# Determinants of predicted nanobody binding at a flavodoxin loop surface

Target, a flavodoxin from Kiritimatiellota (possibly one domain of the protein): MKTIIVYGSTTGTAEAVALDLAGAFSEVAVISAGEVAENDLMGVDLLILGASTWGTGDLQDDMDALLDQFSSWDVNVKTAAVFGVGDQFTYADTYVDGMADMAAALKNKAIEMVGTWSAEGYGHNASRAQAGDVFIGLALDQDNESDKTAGRIAEWAKQVMEEVGA

Starting binder, a nanobody of 121 residues: DVQLQESGGGSVQAGGSLTLSCTASGLNVKRYDLGWYRQAPGKERELIATISAKGRTYYKDSVQGRFIITRDNTGDNTKSTVTLQMNRLKPEDTAVYYCNTRDYYTGVETWGQGTRVTVSS

Folding the sequences together gives this model.
């Protein structure tokens, strides 16, 4: 199963998450959003997009630029999932909003989405990436809950692998 | 160092309008949230509106639809003016209003001195 993880990272946090997540997959490439090309997304079984959200809901710049280009690309991707990194207390009303932008871009290509994640136990007030009690992807908080990240990555990766392998 | 210059406060009758302005300088405008908070007598300071570097906005429910936050950056990206247009003002909007900046990456905030707004019934 060919897996590609594309990350948008300014301070290194989303990059570190992408590298940790890659450890859960046997056939995986990790590529920066600023470096990925249309041809990299051909014949892909699982595409994972991940990025930080900054300020009042701004998606990380490299990922944002990639999504603009992605709209015109002709890609070959079976299934996709997203992860987001943010501060659920400082930006409690826009927590991981950038995941919504990534998910919308994938859905506009009619790519099947997997990897929803329970919002139970999170302290934010609102997110564009949330419908009811469920995030559309993996929500992480390295500022306030970094001790939970490894466990969340392992659990989410197992869930995603089961969803695509079944 | 970020410097803030606030203006636009005063007194107005209920139903009236006021515009608050805040010019932030000494910053890279592309990495800062700008916003307005207020503090009524005897109450805690509360967030009322923010605007991101890319123009995304957030409004507290009590001001949604009445207040409009906008930002205008200089061409050299070293100054930003954030404006709060306050329409259909109510006596409950009486407070000291504070301009705020927050750096995306460090979280460091800078606060204005405060601008008094009084809405008479």
């Amino acid at each position: 199963m060919k897996t590609i993880i594309v990350y948008g990272s300014t301070t290194g946090t989303a990059e570190a998450v992408a590298l940790d997540l890659a450890g859960a997959f046997s056939e995986v490439a990790v590529i920066s959003a600023g470096e990925v090309a249309e041809n990299d997304l051909m014949g892909v079984d699982l595409l994972i997009l991940g990025a930080s959200t900054w300020g009042t809901g701004d998606l990380q710049d490299d990922m944002d630029a990639l999504l603009d280009q992605f709209s015109s690309w002709d890609v070959n991707v079976k299934t996709a999932a997203v992860f987001g990194v943010g501060d659920q207390f400082t930006y409690a009303d826009t927590y991981v909003d950038g995941m919504a932008d990534m998910a919308a871009a994938l859905k506009n290509k009619a790519i099947e989405m997997v990897g929803t994640w329970s919002a139970e136990g999170y302290g934010h007030n609102a997110s564009r990436a949330q419908a009811g009690d469920v995030f559309i992807g993996l929500a992480l908080d390295q500022d306030n809950e970094s001790d939970k990240t490894a466990g969340r990555i392992a659990e989410w990766a197992k869930q995603v692998m089961e969803e695509v392998g079944a | 160092d970020v410097q803030l210059q606030e203006s636009g406060g005063g007194s107005v009758q209920a139903g009236g309008s006021l515009t608050l302005s805040c010019t932030a300088s000494g910053l890279n405008v592309k990495r800062y949230d700008l916003g307005w908070y207020r503090q009524a007598p005897g109450k805690e300071r509360e967030l009322i509106a923010t605007i991101s570097a890319k123009g995304r906005t957030y409004y507290k429910d009590s001001v949604q639809g009445r207040f409009i936050i906008t930002r205008d950056n200089t061409g050299d990206n070293t100054k930003s003016t954030v404006t709060l247009q306050m329409n259909r003002l109510k006596p409950e909007d009486t407070a000291v209003y504070y301009c705020n900046t927050r750096d995306y990456y460090t979280g460091v905030e800078t606060w204005g001195q405060g601008t008094r707004v009084t809405v008479s019934s």

Numbering ran sequentially along each chain, so binder positions do not follow an antibody numbering scheme. All structures and effects described here were computed from models of the interface; none was measured by experiment.

## The site and the starting contacts

The nanobody sat on a surface built mostly from target loops: T10 and T11, the stretch from W54 to Q60, T90 to D93, and R128. Helical residues D61, D64 and D101 added negative charge, which D58 reinforced.

All three binder loops took part. In CDR1, D33 packed on target G55 and T56 and hydrogen-bonded to T56, including its backbone. In CDR2, T50 hydrogen-bonded to T56, while S52 packed on T56 and hydrogen-bonded to D58. Binder K54 formed salt bridges with D61 and D64, and R56 did so with D58 and D101, although R56 also lay close to the like-charged R128. Y58 packed on D93. In CDR3, R102 packed on T90 and Y91, Y104 packed on W54 and G55 and hydrogen-bonded to D58, and Y105 packed on T10, T11 and W54.

## CDR1 and its surroundings

Trial 1 made three changes to the starting design, D33S/R56Q/Y105F. The variant showed strongly reduced predicted binding to the target, so the starting design was kept. All three positions had made direct contacts, and the model no longer placed the binder reliably. The changes removed a negative charge, a positive charge and a tyrosine hydroxyl, but their separate shares could not be told apart.

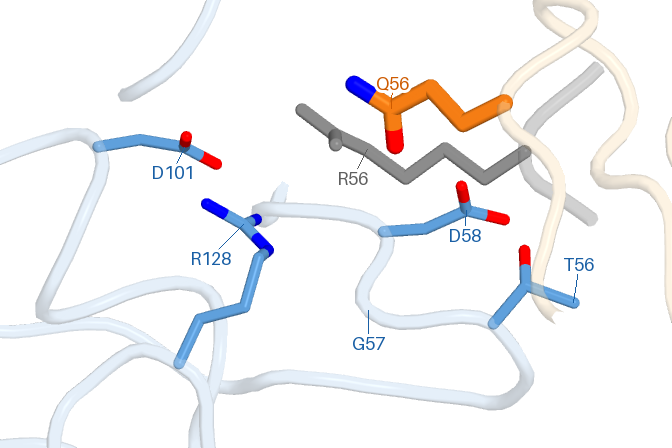
Close-up of R56Q, with the old side chain in gray, the new one in orange and target residues T56, G57, D58, D101 and R128 in blue. These views use one predicted model apiece and draw its polar contacts as dashes; the discussion ignores those that don't recur across predictions.

Trial 2 tested D33S alone. The predicted change in binding was a large decrease, and the starting design again stood. D33 had packed on target G55 and T56 and hydrogen-bonded to T56; with serine, no dependable placement emerged. Serine is polar but smaller and uncharged, which probably left T56 without an adequate partner.

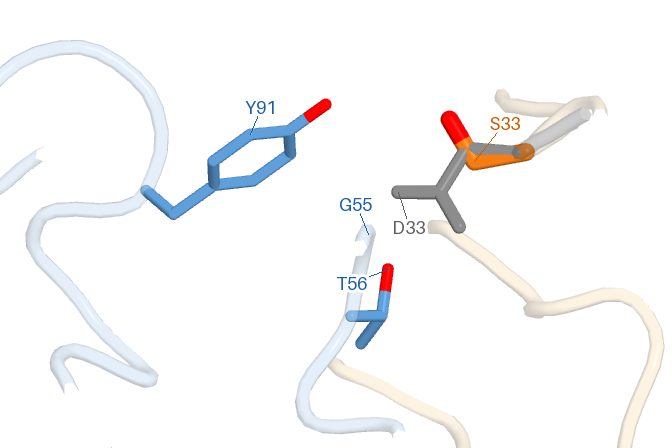
Close-up of D33S laid onto the earlier design's pose, with target residues G55, T56 and Y91.

Trial 3 made the single change N28D, also in CDR1. It was predicted to render the binder less potent at binding the target, by a plain rather than a large margin, and was not kept. Neither asparagine nor aspartate touched the target steadily, so the contacts did not explain the loss.

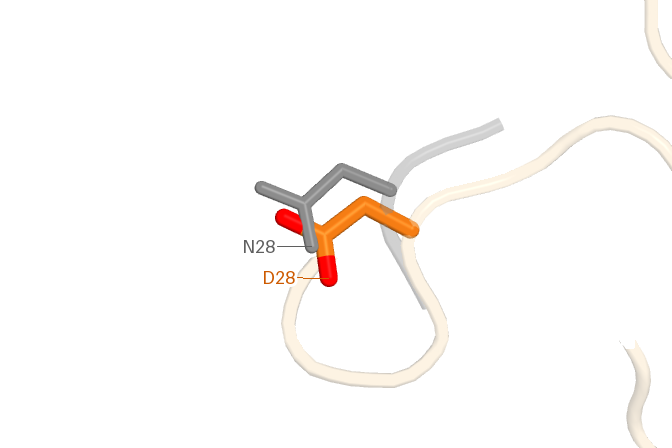
Close-up of N28D, with no target residue near enough to be drawn.

Trial 4 combined N28D with V29S in CDR1 and T106S in CDR3. For N28D/V29S/T106S, the model expected binding to rise, and the triple variant became the best design so far. None of the three positions held a steady target contact before or after. Since N28D alone had been unfavorable, the gain depended on its companions, but nothing showed which one mattered, or why.

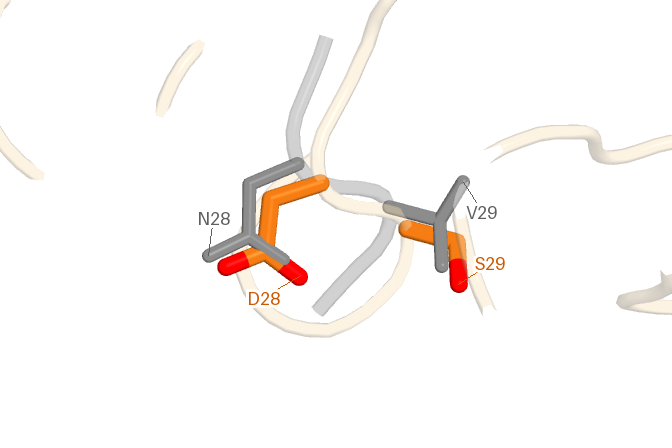
Close-up of N28D and V29S, with no target residue near enough to be drawn.

## The CDR3 arm

Trial 5 changed one CDR3 residue, R102M. The variant showed strongly reduced predicted binding, and the best design so far was retained. R102 had packed on target T90 and Y91, whereas the methionine variant gave no trustworthy pose. Methionine is also long and flexible, so the lost positive charge is the likelier cause, although no salt bridge had been seen there.

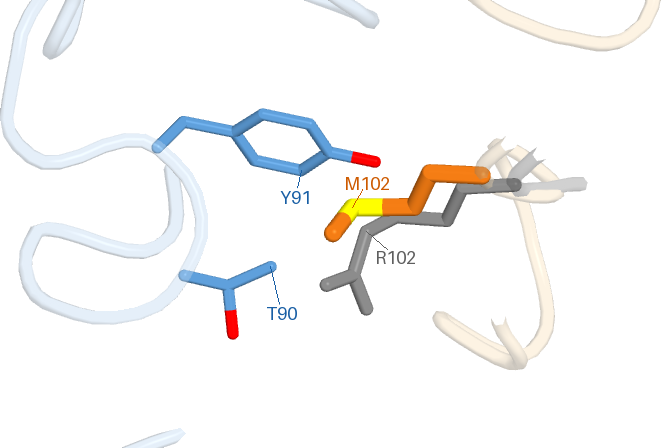
Close-up of R102M, with target residues T90 and Y91.

Trial 6 joined D33Q/R102D/Y104H. The predicted change in binding was a large decrease, and none of the three was carried forward. They replaced the acid facing T56, the arginine beside T90 and Y91, and the tyrosine on W54 and G55 that hydrogen-bonded to D58. R102D reversed a charge and D33Q removed one, but the trial could not apportion the damage.

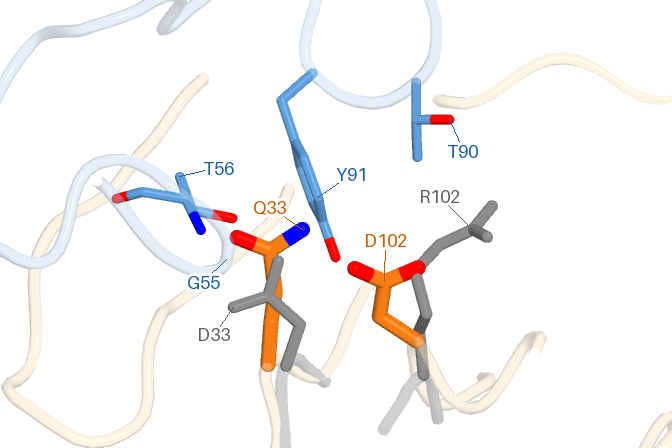
Close-up of D33Q and R102D laid onto the earlier design's pose, with target residues G55, T56, T90 and Y91.

Trial 7 spanned two loops with T50I/Y58A/Y105L. The changes were predicted to make the binder far less potent at binding the target, and the best design so far stayed in place. Isoleucine could not replace T50's side-chain hydrogen bond to T56, alanine offered little to pack on D93, and leucine lacked the ring that Y105 had set against T10, T11 and W54. Any of these losses might have contributed.

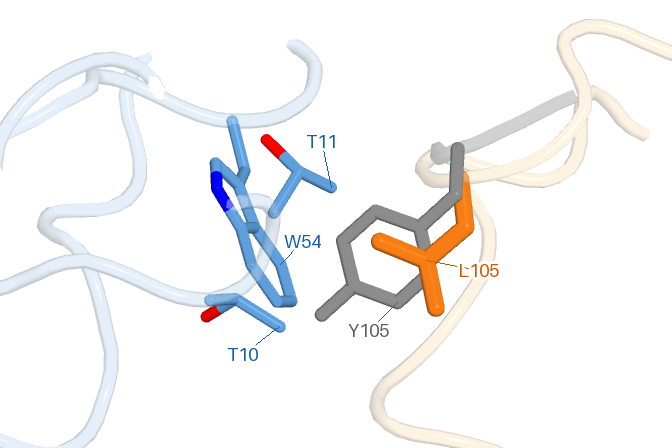
Close-up of Y105L, with target residues T10, T11 and W54.

Trial 8 isolated that last position with Y105V. The model expected binding to fall sharply, and the change was dropped. Y105 had packed on target T10, T11 and W54, and the valine variant did not settle into a credible complex. Valine is hydrophobic but small and not aromatic, so it probably covered too little of this surface.

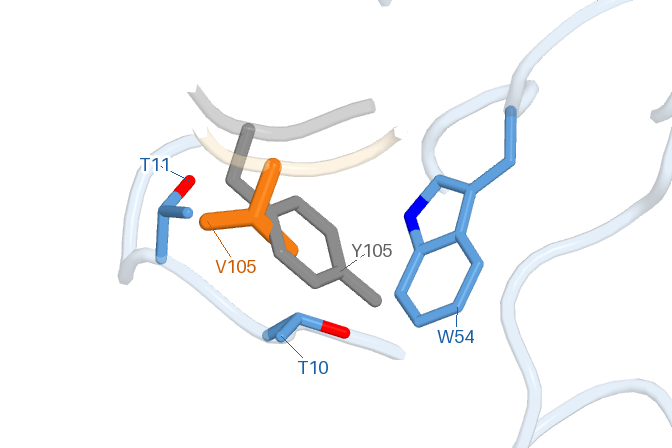
Close-up of Y105V, with target residues T10, T11 and W54.

Trial 9 brought together R31Y/D33P/Y105D. The combined variant showed strongly reduced predicted binding, leaving the best design so far as it was. R31 had no steady target contact at this stage, but D33 and Y105 both did. Proline removed the acid facing T56, and aspartate put a charge where an aromatic ring had packed; either could plausibly have been harmful.

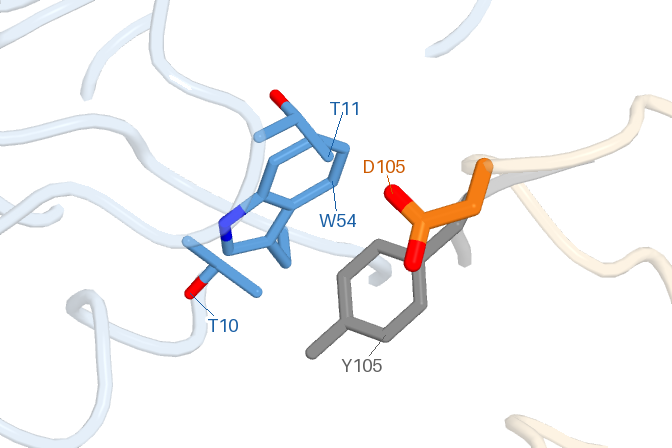
Close-up of Y105D laid onto the earlier design's pose, with target residues T10, T11 and W54.

Trial 10 returned to a single change, Y105M. The predicted change in binding was a large decrease, and tyrosine was kept. Methionine is larger than valine and still hydrophobic, yet the contacts with T10, T11 and W54 were not recovered in any reliable pose. This suggested that greasy bulk without an aromatic ring was not enough.

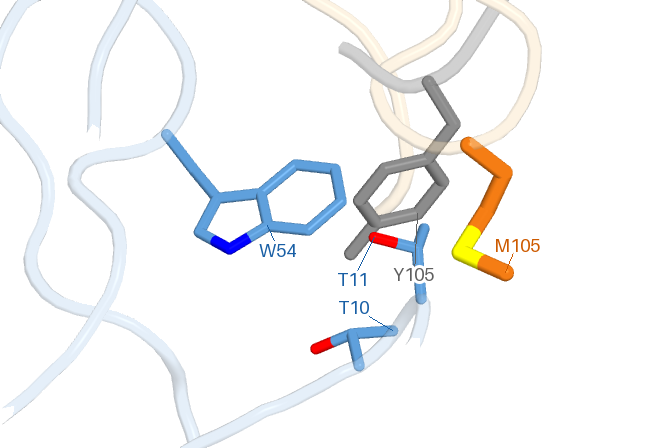
Close-up of Y105M, with target residues T10, T11 and W54.

## The CDR2 edge and its neighbors

Trial 11 changed one CDR2 residue, T57I. It was predicted to render the binder more potent at binding the target, and it joined the best design so far. Residue 57 only grazed target T56, before and after. The visible gain lay elsewhere: binder R31 now formed a salt bridge with target D61. Those opposite charges may account for part of the improvement, though how position 57 influenced them was not evident.

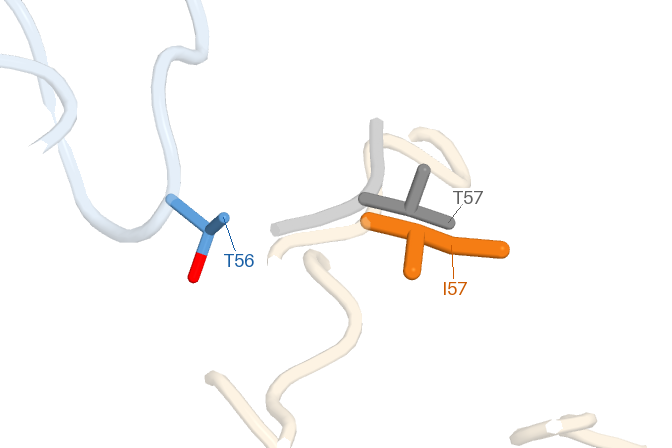
Close-up of T57I, with target residue T56.

Trial 12 applied R31L/A53P/Y105N to this improved design. The model expected binding to fall sharply, and the best design so far was unchanged. Leucine could not keep R31's new salt bridge with D61, and asparagine lacked the ring that had packed on T10, T11 and W54. A53 had made only slight contact with D58, so its part was harder to judge.

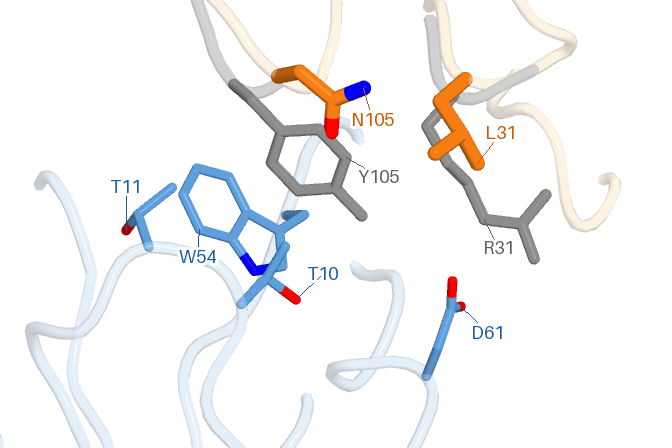
Close-up of Y105N and R31L laid onto the earlier design's pose, with target residues T10, T11, W54 and D61.

Trial 13 combined D33P/Y104S/Y105D. The variant showed strongly reduced predicted binding, and all three changes were discarded. They removed the acid at T56 and both neighboring tyrosines, one of which, Y104, packed on W54, G55 and D58 and hydrogen-bonded to D58. Losing two aromatic rings at once probably hurt, but the trial did not separate the effects.

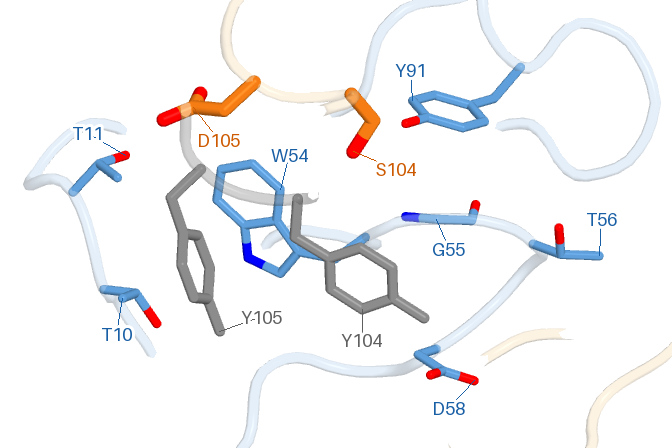
Close-up of Y105D and Y104S laid onto the earlier design's pose, with target residues T10, T11, W54, G55, T56, D58 and Y91.

Trial 14 paired a different aromatic residue with two other changes, D33T/S52G/Y105W. The predicted change in binding was a large decrease, and the best design so far remained. Threonine lacked D33's charge, and glycine had no side chain to replace S52's hydrogen bond to D58. Tryptophan kept an aromatic ring at 105, but its own effect stayed hidden behind the other two changes.

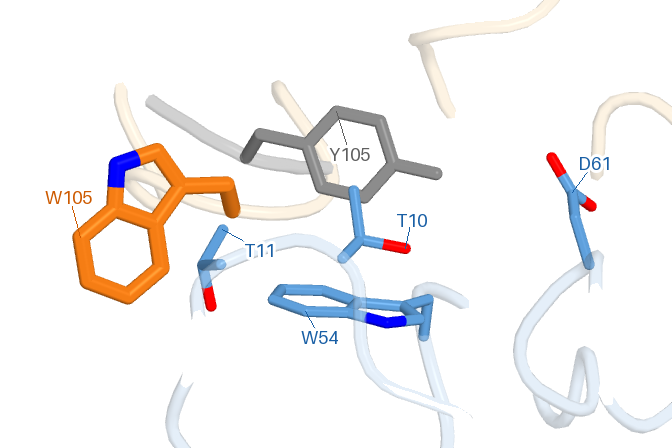
Close-up of Y105W laid onto the earlier design's pose, with target residues T10, T11, W54 and D61.

## The paired tyrosines

Trial 15 made the sparing change Y104F. It was predicted to leave the binder far less potent at binding the target, and Y104 was retained. The tyrosine had packed on target W54, G55 and D58 and hydrogen-bonded to D58. Phenylalanine keeps the ring and loses only the hydroxyl, so that hydrogen bond was probably important.

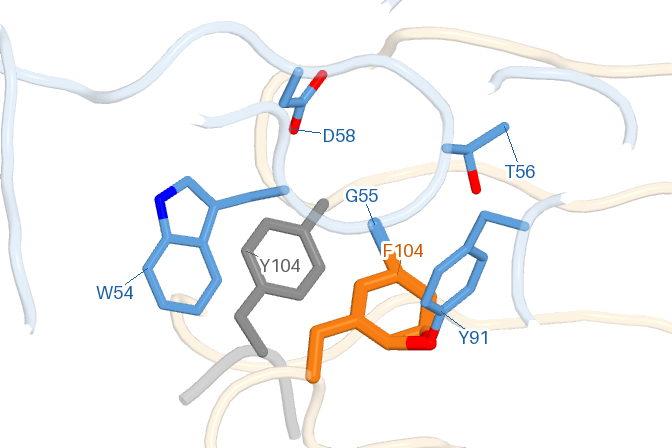
Close-up of Y104F, with target residues W54, G55, T56, D58 and Y91.

Trial 16 placed a positive charge next door, with Y105R. The model expected binding to fall sharply, and the change was not adopted. Arginine is long, but it is charged and lacks the aromatic ring that had packed on T10, T11 and W54. Acidic residues elsewhere on the target evidently did not compensate in the model.

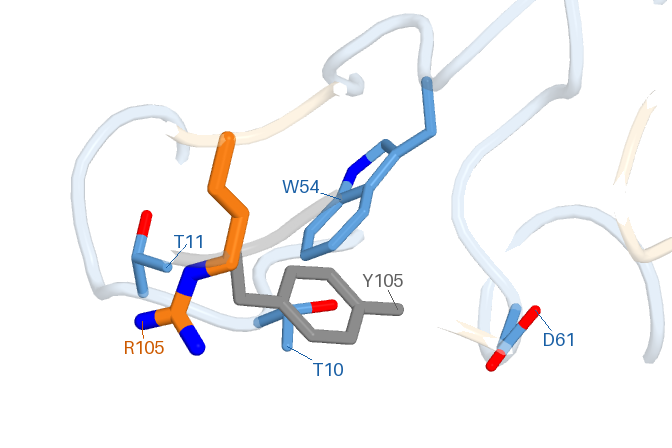
Close-up of Y105R, with target residues T10, T11, W54 and D61.

## CDR1 and CDR2 around T56

Trial 17 combined D33E/S52T/I57R. The variant showed strongly reduced predicted binding, so the best design so far was kept. Glutamate preserved the charge of D33 and threonine the hydroxyl of S52, but both are larger than the residues they replaced. Tighter crowding near T56 is one possible reason; I57R, at a position that only brushed T56, prevented a firmer conclusion.

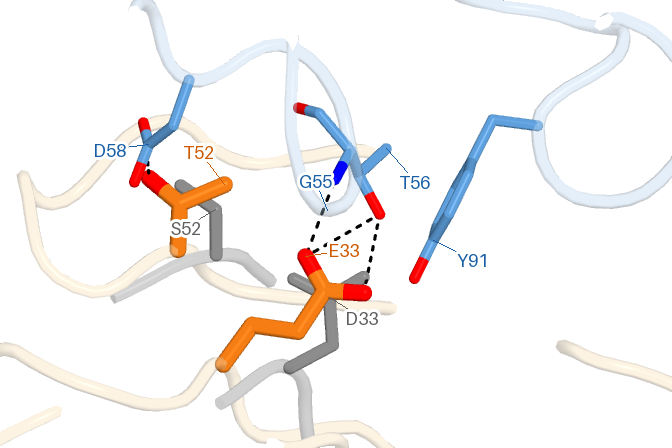
Close-up of D33E and S52T, with target residues G55, T56, D58 and Y91.

Trial 18 combined T50I/R56I/Y105W. The predicted change in binding was a large decrease, and no change was accepted. Isoleucine could replace neither T50's hydrogen bond to T56 nor R56's salt bridges with D58 and D101. Those polar losses offered a sufficient explanation, so tryptophan at 105 again went without a clear test.

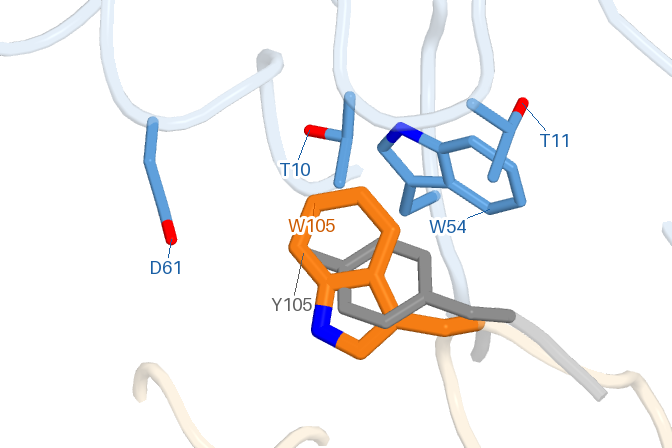
Close-up of Y105W laid onto the earlier design's pose, with target residues T10, T11, W54 and D61.

## The resulting complex

The best design overall was the one reached in trial 11, carrying N28D/V29S/T106S and T57I. Its predicted binding was far better than that of the starting nanobody. It kept the original anchoring residues and added the salt bridge between binder R31 and target D61.

Best design: DVQLQESGGGSVQAGGSLTLSCTASGLDSKRYDLGWYRQAPGKERELIATISAKGRIYYKDSVQGRFIITRDNTGDNTKSTVTLQMNRLKPEDTAVYYCNTRDYYSGVETWGQGTRVTVSS

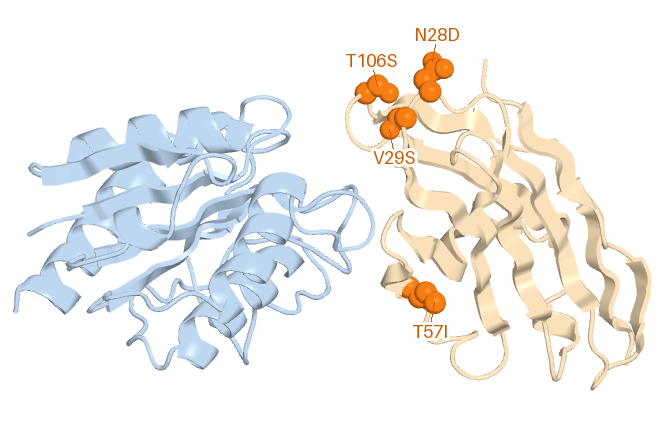
The whole final complex, with the target in pale blue, the binder in pale orange and the side chains that differ from the start as orange spheres.

## What this target wants from a binder

The predictions favored keeping the side chains that met the target directly. At binder position 33, aspartate suited T56 and G55: serine failed alone, and glutamine, proline, threonine and glutamate all appeared in failed combinations. At 104, tyrosine was favored for both its ring and its hydroxyl, since phenylalanine alone was not enough.

Position 105 called for an aromatic side chain against T10, T11 and W54. Valine, methionine and arginine each failed alone; phenylalanine and tryptophan were tried only in company, so their suitability remained open. Arginine was favored at 102, beside Y91, over methionine.

The acidic patch of D58, D61, D64 and D101 appeared to want basic partners, supplied by K54, R56 and R31. K54 was never varied, and the other two were changed only in combinations. The same caution applied to the small hydroxyl residues T50 and S52 and to Y58, whose contacts nevertheless argued for keeping them.

Away from these anchors there was more freedom. Isoleucine was favored at 57, and the trio D28, S29 and S106 helped as a set, although D28 alone did not. The predictions therefore advised against stripping charge, hydroxyls or aromatic rings from the contact residues, and favored seeking gains at the edges, one change at a time where the cause needs to be known.